We start with an 84-residue minibinder resting against a helical patch on its target, a Cof-subfamily hydrolase of the haloacid dehalogenase superfamily from Bacillaceae.

The target: MSVRHLIALDLDGTLLPRNQQISPRTKRVLQEARDEGHVIVIATGRPYRASSKYYHELALTTPIVNFNGAEVHHPSNPQYPRTTASVSLETTHHLLEICDTIGVENVMVEMSNEFYVARNHGFFIEHLPGYTEPAGVGSLRSLVQAPPTTMMIQLEKTHVPRIQVALNELGESDILHRWWTGDTHVLEVAPKHVSKASGLSTIAEAYGVEQARVIAFGDQVNDMEMIDYAGHGVAMGNAIDSLKEIATAVTKTNEEDGIAHYLEKIL

The starting binder: MKYSIKLEGVGSSEFYFSEINTEESIAEFVEALKNPKNLEKLLEYLKSMPEEDREMLLGFIFLRFAKLGSKEAMEIMDKLEENA

Structure prediction before any mutation:
């Protein structure tokens, strides 16, 4: 066997094309890599409930990085240490009060295995996989009684300056935030100091795989740390330009089986 | 916020936006803006700045006026957003 690699895969825009199905070619290449002793890891912003389909389809037996690094766990091995990070309850309630003041379109709060939402309709419910059965709907200041993993805030364009001012005035805190791309104006709030890279590095260490032997694929801003961390940071052909600039290689798009294309050449 | 504006009838003093952050100081600012000449001055100030800066200053003012919550504050806020 050649030197063992850890192969880290983003889901949306990377492993998954628009139709949300892993291509037969990509699945075959990943199965061959696993059979040769390489470690395959999913690293995603999705909760596990929206990742488990692909985890099982690839027959993975590895830990998974969920919520952009705020959750690292092994779905079938309780002996593997579960790592979680959260936004403090104080900061969460402060942000929820700000959201009420601004009159945002919706708010969703992730509690690891379940989610709460202010309004049980619209973009979060209708367009994101794994968001069909909230644990609670309504006043999130009342419903959220423990530190959440993440918050998503949907705003109208006119609200954006209001929330940005509020975030600036919050200053140094226990959170980071990022805007989703596109016309939806979704602000994601997450625990400070977590990333796909921080989650991935703990798995690489646990499997004895050096950073130089990590191959990572991604396409978006939440992949920047992971692509920079990996010895082989690979940007998908559909990736944003800033990710391509820091990557060690650029492969074909997710629609063109870019993962398989790269791995067939390097492995 | 580093911006400031001089308004009439307010002790000839300048309003520094960074200092408008207590209920008392917000109420004082709202009271000054009930004067139509002062409201016009603020609107012209907002229009004179780049769009990005204007939007941020409007957001800054909104959070303060919403904190105060008075009918007058929110009516002035609506005029600012509609006319700036």
């Amino acid at each position: 066997m050649s030197v063992r690699h850890l192969i880290a895969l983003d889901l949306d825009g990377t492993l998954l094309p628009r139709n949300q199905q892993i291509s037969p070619r990509t699945k075959r290449v990943l199965q061959e890599a696993r059979d040769e002793g390489h470690v395959i890891v999913i690293a995603t912003g999705r909760p596990y409930r929206a990742s488990s389909k692909y985890y099982h389809e690839l027959a993975l037996t590895t830990p998974i990085v969920n919520f952009n690094g705020a959750e690292v766990h092994h779905p079938s091995n309780p002996q593997y240490p579960r790592t979680t990070a959260s936004v403090s309850l104080e900061t969460t309630h402060h942000l929820l009060e700000i959201c009420d003041t601004i009159g945002v379109e919706n708010v969703m709060v992730e509690m690891s295995n379940e989610f709460y939402v202010a309004r049980n309709h619209g973009f979060f419910i209708e367009h994101l996989p794994g968001y069909t059965e909230p644990a609670g709907v309504g006043s999130l200041r009342s419903l959220v009684q423990a530190p959440p993993t993440t918050m998503m805030i949907q705003l109208e364009k006119t609200h954006v300056p209001r929330i940005q001012v509020a975030l600036n005035e919050l200053g140094e805190s226990d959170i980071l935030h990022r805007w989703w791309t596109g016309d939806t104006h979704v602000l994601e709030v997450a625990p400070k100091h977590v990333s796909k890279a921080s989650g991935l590095s703990t798995i690489a260490e646990a499997y004895g795989v050096e950073q130089a032997r990590v191959i990572a694929f991604g396409d978006q801003v939440n992949d920047m740390e992971m692509i920079d961390y990996a010895g082989h940071g690979v940007a998908m052909g559909n990736a944003i330009d800033s990710l391509k600039e820091i990557a060690t290689a650029v492969t074909k798009t997710n629609e063109e089986d870019g993962i398989a294309h790269y791995l067939e050449k390097i492995l | 916020m580093k911006y400031s504006i001089k308004l009439e009838g307010v002790g000839s003093s300048e309003f520094y936006f960074s200092e408008i952050n207590t209920e008392e100081s917000i109420a004082e600012f709202v009271e000054a803006l009930k004067n139509p000449k002062n409201l016009e001055k603020l609107l012209e100030y907002l229009k004179s700045m780049p769009e990005e800066d204007r939007e941020m200053l409007l957001g800054f003012i909104f959070l303060r006026f919403a904190k105060l919550g008075s009918k007058e504050a929110m009516e002035i806020m609506d005029k600012l957003e509609e006319n700036a």

Every structure and binding effect here is computed, and none is measured.

The binder's third helix makes most of the contact. Its E55, M56 and F60 lie along the target's stretch from P161 to V165, while F62 and L63 meet at the target's I102. Salt bridges join binder R64 to target E169, and binder E81, on the fourth helix, to target R162. Each step edits the parent sequence, our best design so far.

We begin with F62Y and L63M, which together are predicted to impair binding severely. In the parent, F62 packs against the target's I102 and R162, and L63 against I102, V165 and A166. The variant has no reliable placement. Burying a hydroxyl could be costly, as could trading branched leucine for flexible methionine.

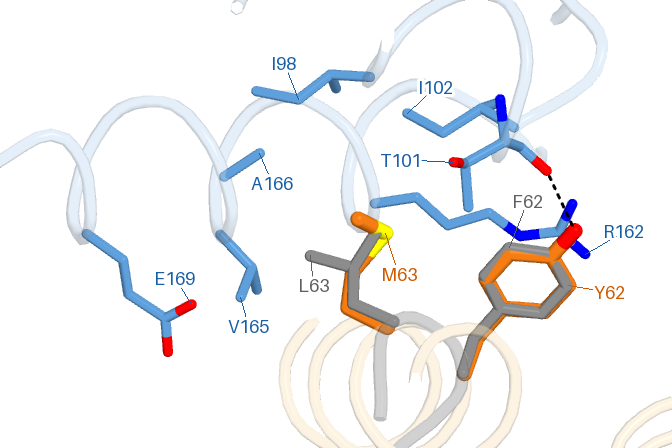
F62Y and L63M near target I102, R162, V165 and A166, with old side chains in gray, new ones in orange and target residues in blue. Throughout, dashed lines are the polar contacts of just the one model drawn; some don't hold up in repeat predictions, and the text doesn't count them.

Next, F62M with R64K is predicted to be strongly deleterious. Methionine gives up the flat ring beside target I102 and R162, and lysine keeps the charge facing E169 but has less reach and fewer hydrogen-bond donors. Either might matter, though the new contacts are too uncertain to read.

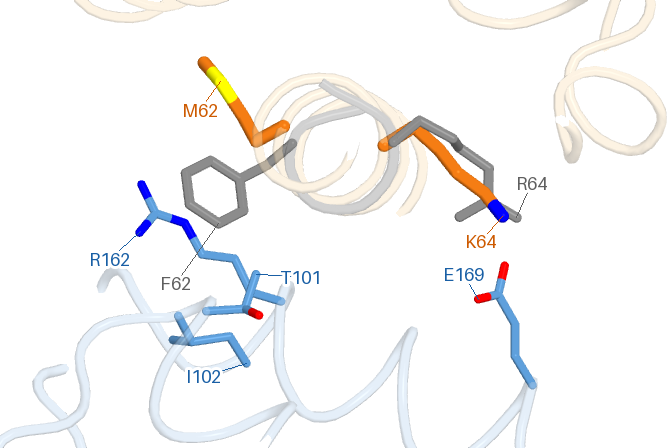
F62M and R64K laid onto the parent's pose, near target I102, R162 and E169.

With L63Y and A66Y, predicted binding falls sharply. Binder L63 sits among small and branched nonpolar side chains, and A66 only grazes the target's T101. No clear arrangement emerges for the variant, perhaps because two tyrosines on neighboring turns crowd the surface.

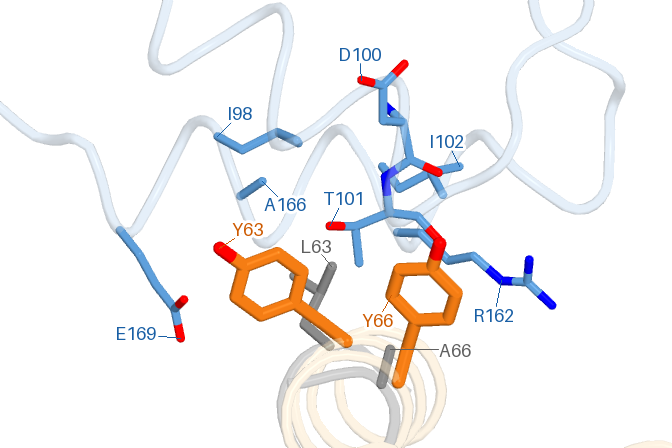
L63Y and A66Y on the parent's pose, near target T101, I102 and A166.

Now take F60L and F62W, a pair predicted to impair binding greatly. The parent's F60 covers target V165, and leucine offers less surface, while tryptophan enlarges the ring next to I102 and R162. With the docking uncertain, we cannot say which edit is responsible.

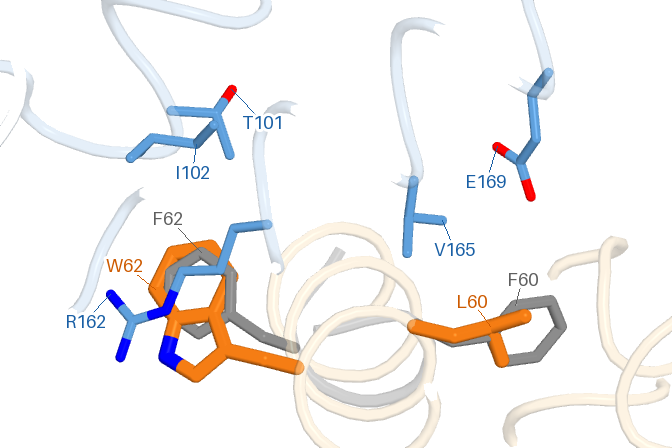
F60L and F62W near target I102, R162 and V165.

M56Q and E81K come next, and the predicted effect is highly deleterious. Binder M56 lies against the target's P161, Q164 and V165, where glutamine brings less nonpolar surface. Lysine at 81 turns an attraction to target R162 into a likely repulsion, which could help explain why the variant finds no settled position.

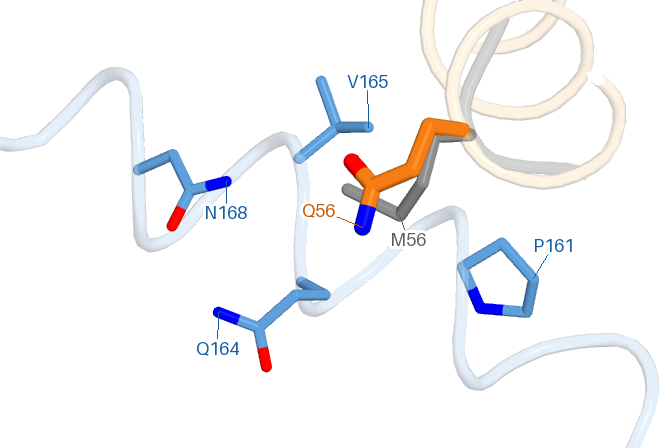
M56Q superimposed on the parent's pose, near target P161, Q164 and V165.

We try G59P with L63I, and the prediction is a large loss of binding. Binder G59 just brushes the target's P161, R162 and V165. Proline lacks a backbone hydrogen-bond donor, and isoleucine branches close to the backbone, so both may disturb the contact helix. The variant cannot be placed with confidence.

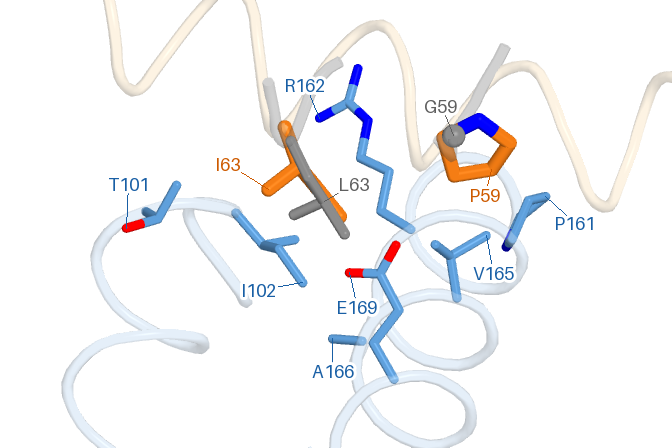
G59P and L63I on the parent's pose, near target I102, P161, R162 and V165.

The combination of E55Y and E81Y is predicted to be very deleterious. In the parent, E55 leans on target P161 and E81 pairs with R162. Tyrosine can stack on proline but cannot form a salt bridge, so the lost charge is a plausible cause, though there is no dependable pose to check.

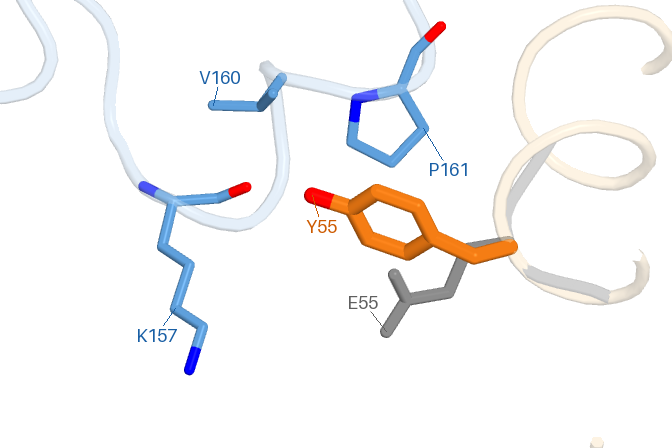
E55Y laid onto the parent's pose, near target K157, V160 and P161.

For F62L with A66L, we get a steep predicted drop in binding. Both sites stay hydrophobic, but the ring against target I102 and R162 goes, and bulk arrives beside T101. The binder's position becomes uncertain, suggesting that shape matters as well as hydrophobicity.

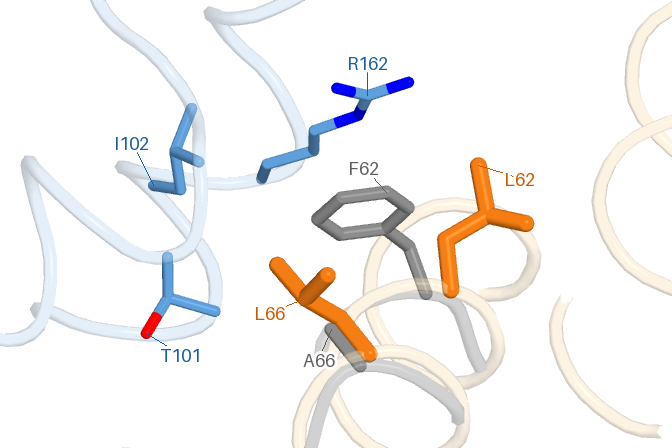
F62L and A66L on the parent's pose, near target T101, I102 and R162.

Pairing F60L with F62H is predicted to impair binding heavily. This shrinks the cover over target V165 and puts a smaller, more polar ring by I102 and R162. Less nonpolar packing could explain the lack of a convincing complex. The parent sequence is still our starting design.

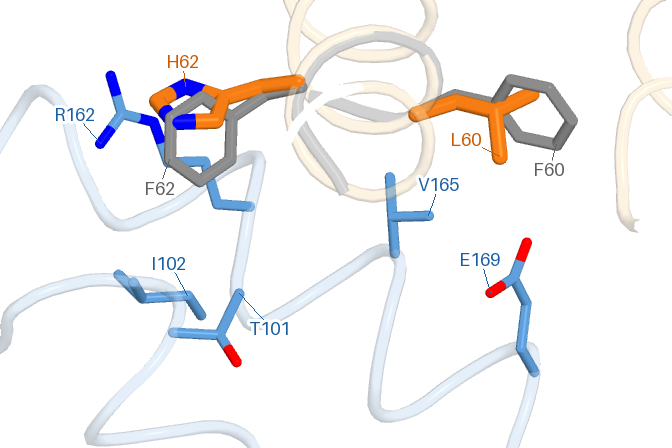
F60L and F62H overlaid on the parent's pose, near target I102, R162 and V165.

Next come M56Y and F62W, and they are predicted to improve binding. Y56 gives up methionine's contacts with target P161 and Q164, keeps V165 and adds a hydrogen bond to N168. W62 holds on to I102 and R162 and extends to T101. Broad rings appear to suit these sites, though we cannot divide the credit.

Recall that F62W fared badly alongside F60L. That casts suspicion on losing F60, unless tryptophan needs Y56 to work. Both new edits enter the parent sequence.

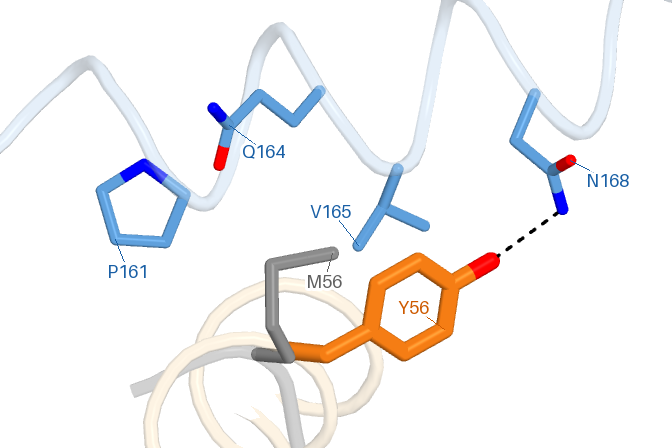
M56Y near target P161, Q164, V165 and N168.

On this parent, F60E and E81Y are predicted to be severely deleterious. Glutamate puts a charge where phenylalanine covered target V165, close to the like-charged E169, and tyrosine removes the salt bridge to R162. Either could account for the absence of a credible pose.

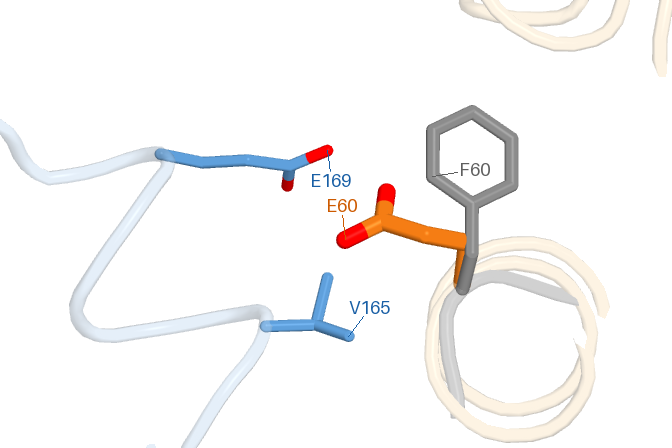
F60E laid onto the parent's pose, near target V165 and E169.

Then we make F60N and R64H, and predicted binding suffers badly. Asparagine is a small, polar substitute for the ring on target V165, and histidine, short and mostly uncharged, is unlikely to replace arginine's bridge to E169. The variant's own contacts remain unresolved.

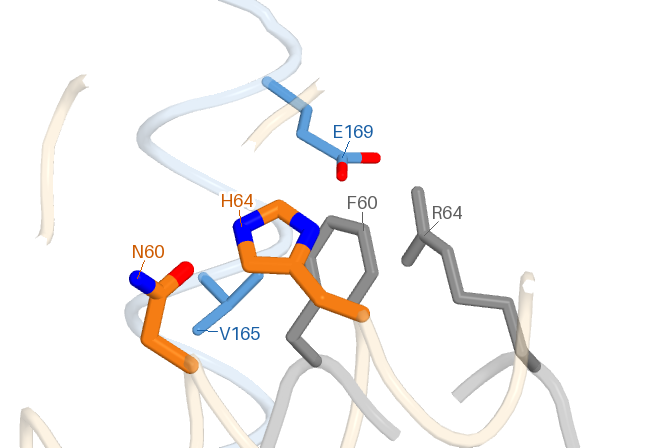
F60N and R64H near target V165 and E169.

L39A with G59A is predicted to be beneficial. Where glycine only skimmed the target, A59 packs against P161 and R162. Its methyl group plausibly fills a small gap, and alanine favors a helix more than glycine or proline does. Position 39, on the binder's second helix, has no steady target contact before or after, so contacts cannot explain any part it plays. We carry both edits forward without knowing their separate effects.

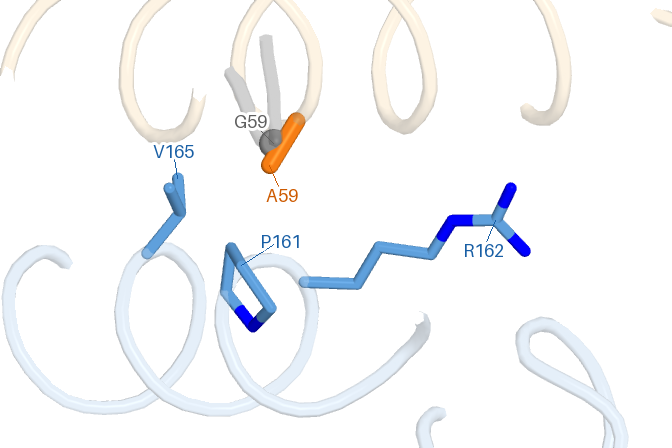
G59A near target P161, R162 and V165.

R64F together with E81D is predicted to impair binding drastically. Phenylalanine cannot pair with target E169, and aspartate keeps its charge but may fall short of R162. Both salt bridges are therefore at risk, which may be why no trustworthy placement results. The parent sequence stays.

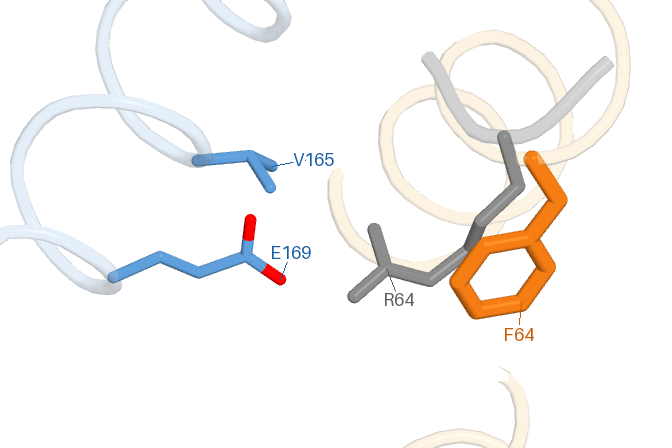
R64F on the parent's pose, near target V165 and E169.

Our best design thus carries L39A, M56Y, G59A and F62W. It has a confidently modelled interface and is predicted to bind far better than the start.

Its sequence: MKYSIKLEGVGSSEFYFSEINTEESIAEFVEALKNPKNAEKLLEYLKSMPEEDREYLLAFIWLRFAKLGSKEAMEIMDKLEENA

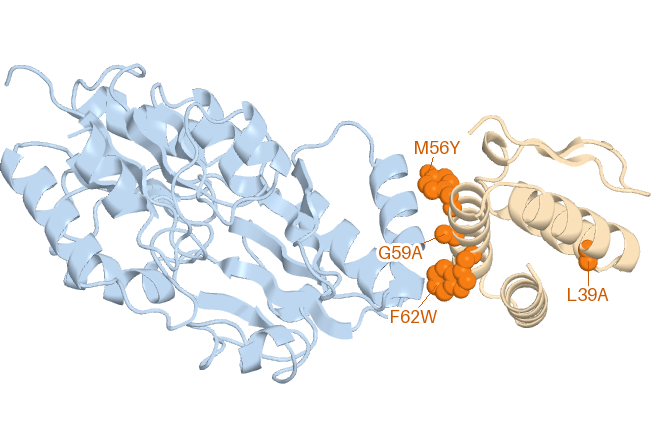
The final complex, with the target in pale blue, the binder in pale orange and the side chains that differ from the start as orange spheres.

So what does this target want? The predictions favor a helix laying a largely nonpolar face across the target's I102, P161 and V165. On the binder, that means tyrosine at 56 to touch V165 and hydrogen-bond to N168, a small alanine at 59 against P161 and R162, and phenylalanine at 60 over V165. It also means a broad tryptophan at 62 across T101, I102 and R162, and leucine at 63 against I102, V165 and A166. Around this core, they favor keeping R64 opposite target E169 and E81 opposite target R162.

They argue against proline in the contact helix, bulk at 66, smaller or polar replacements at 60, substitutions at 63, and shortening, neutralizing or reversing the salt-bridge partners. Because every edit came with another, these cautions rest on pairs, and any one edit might behave differently alone.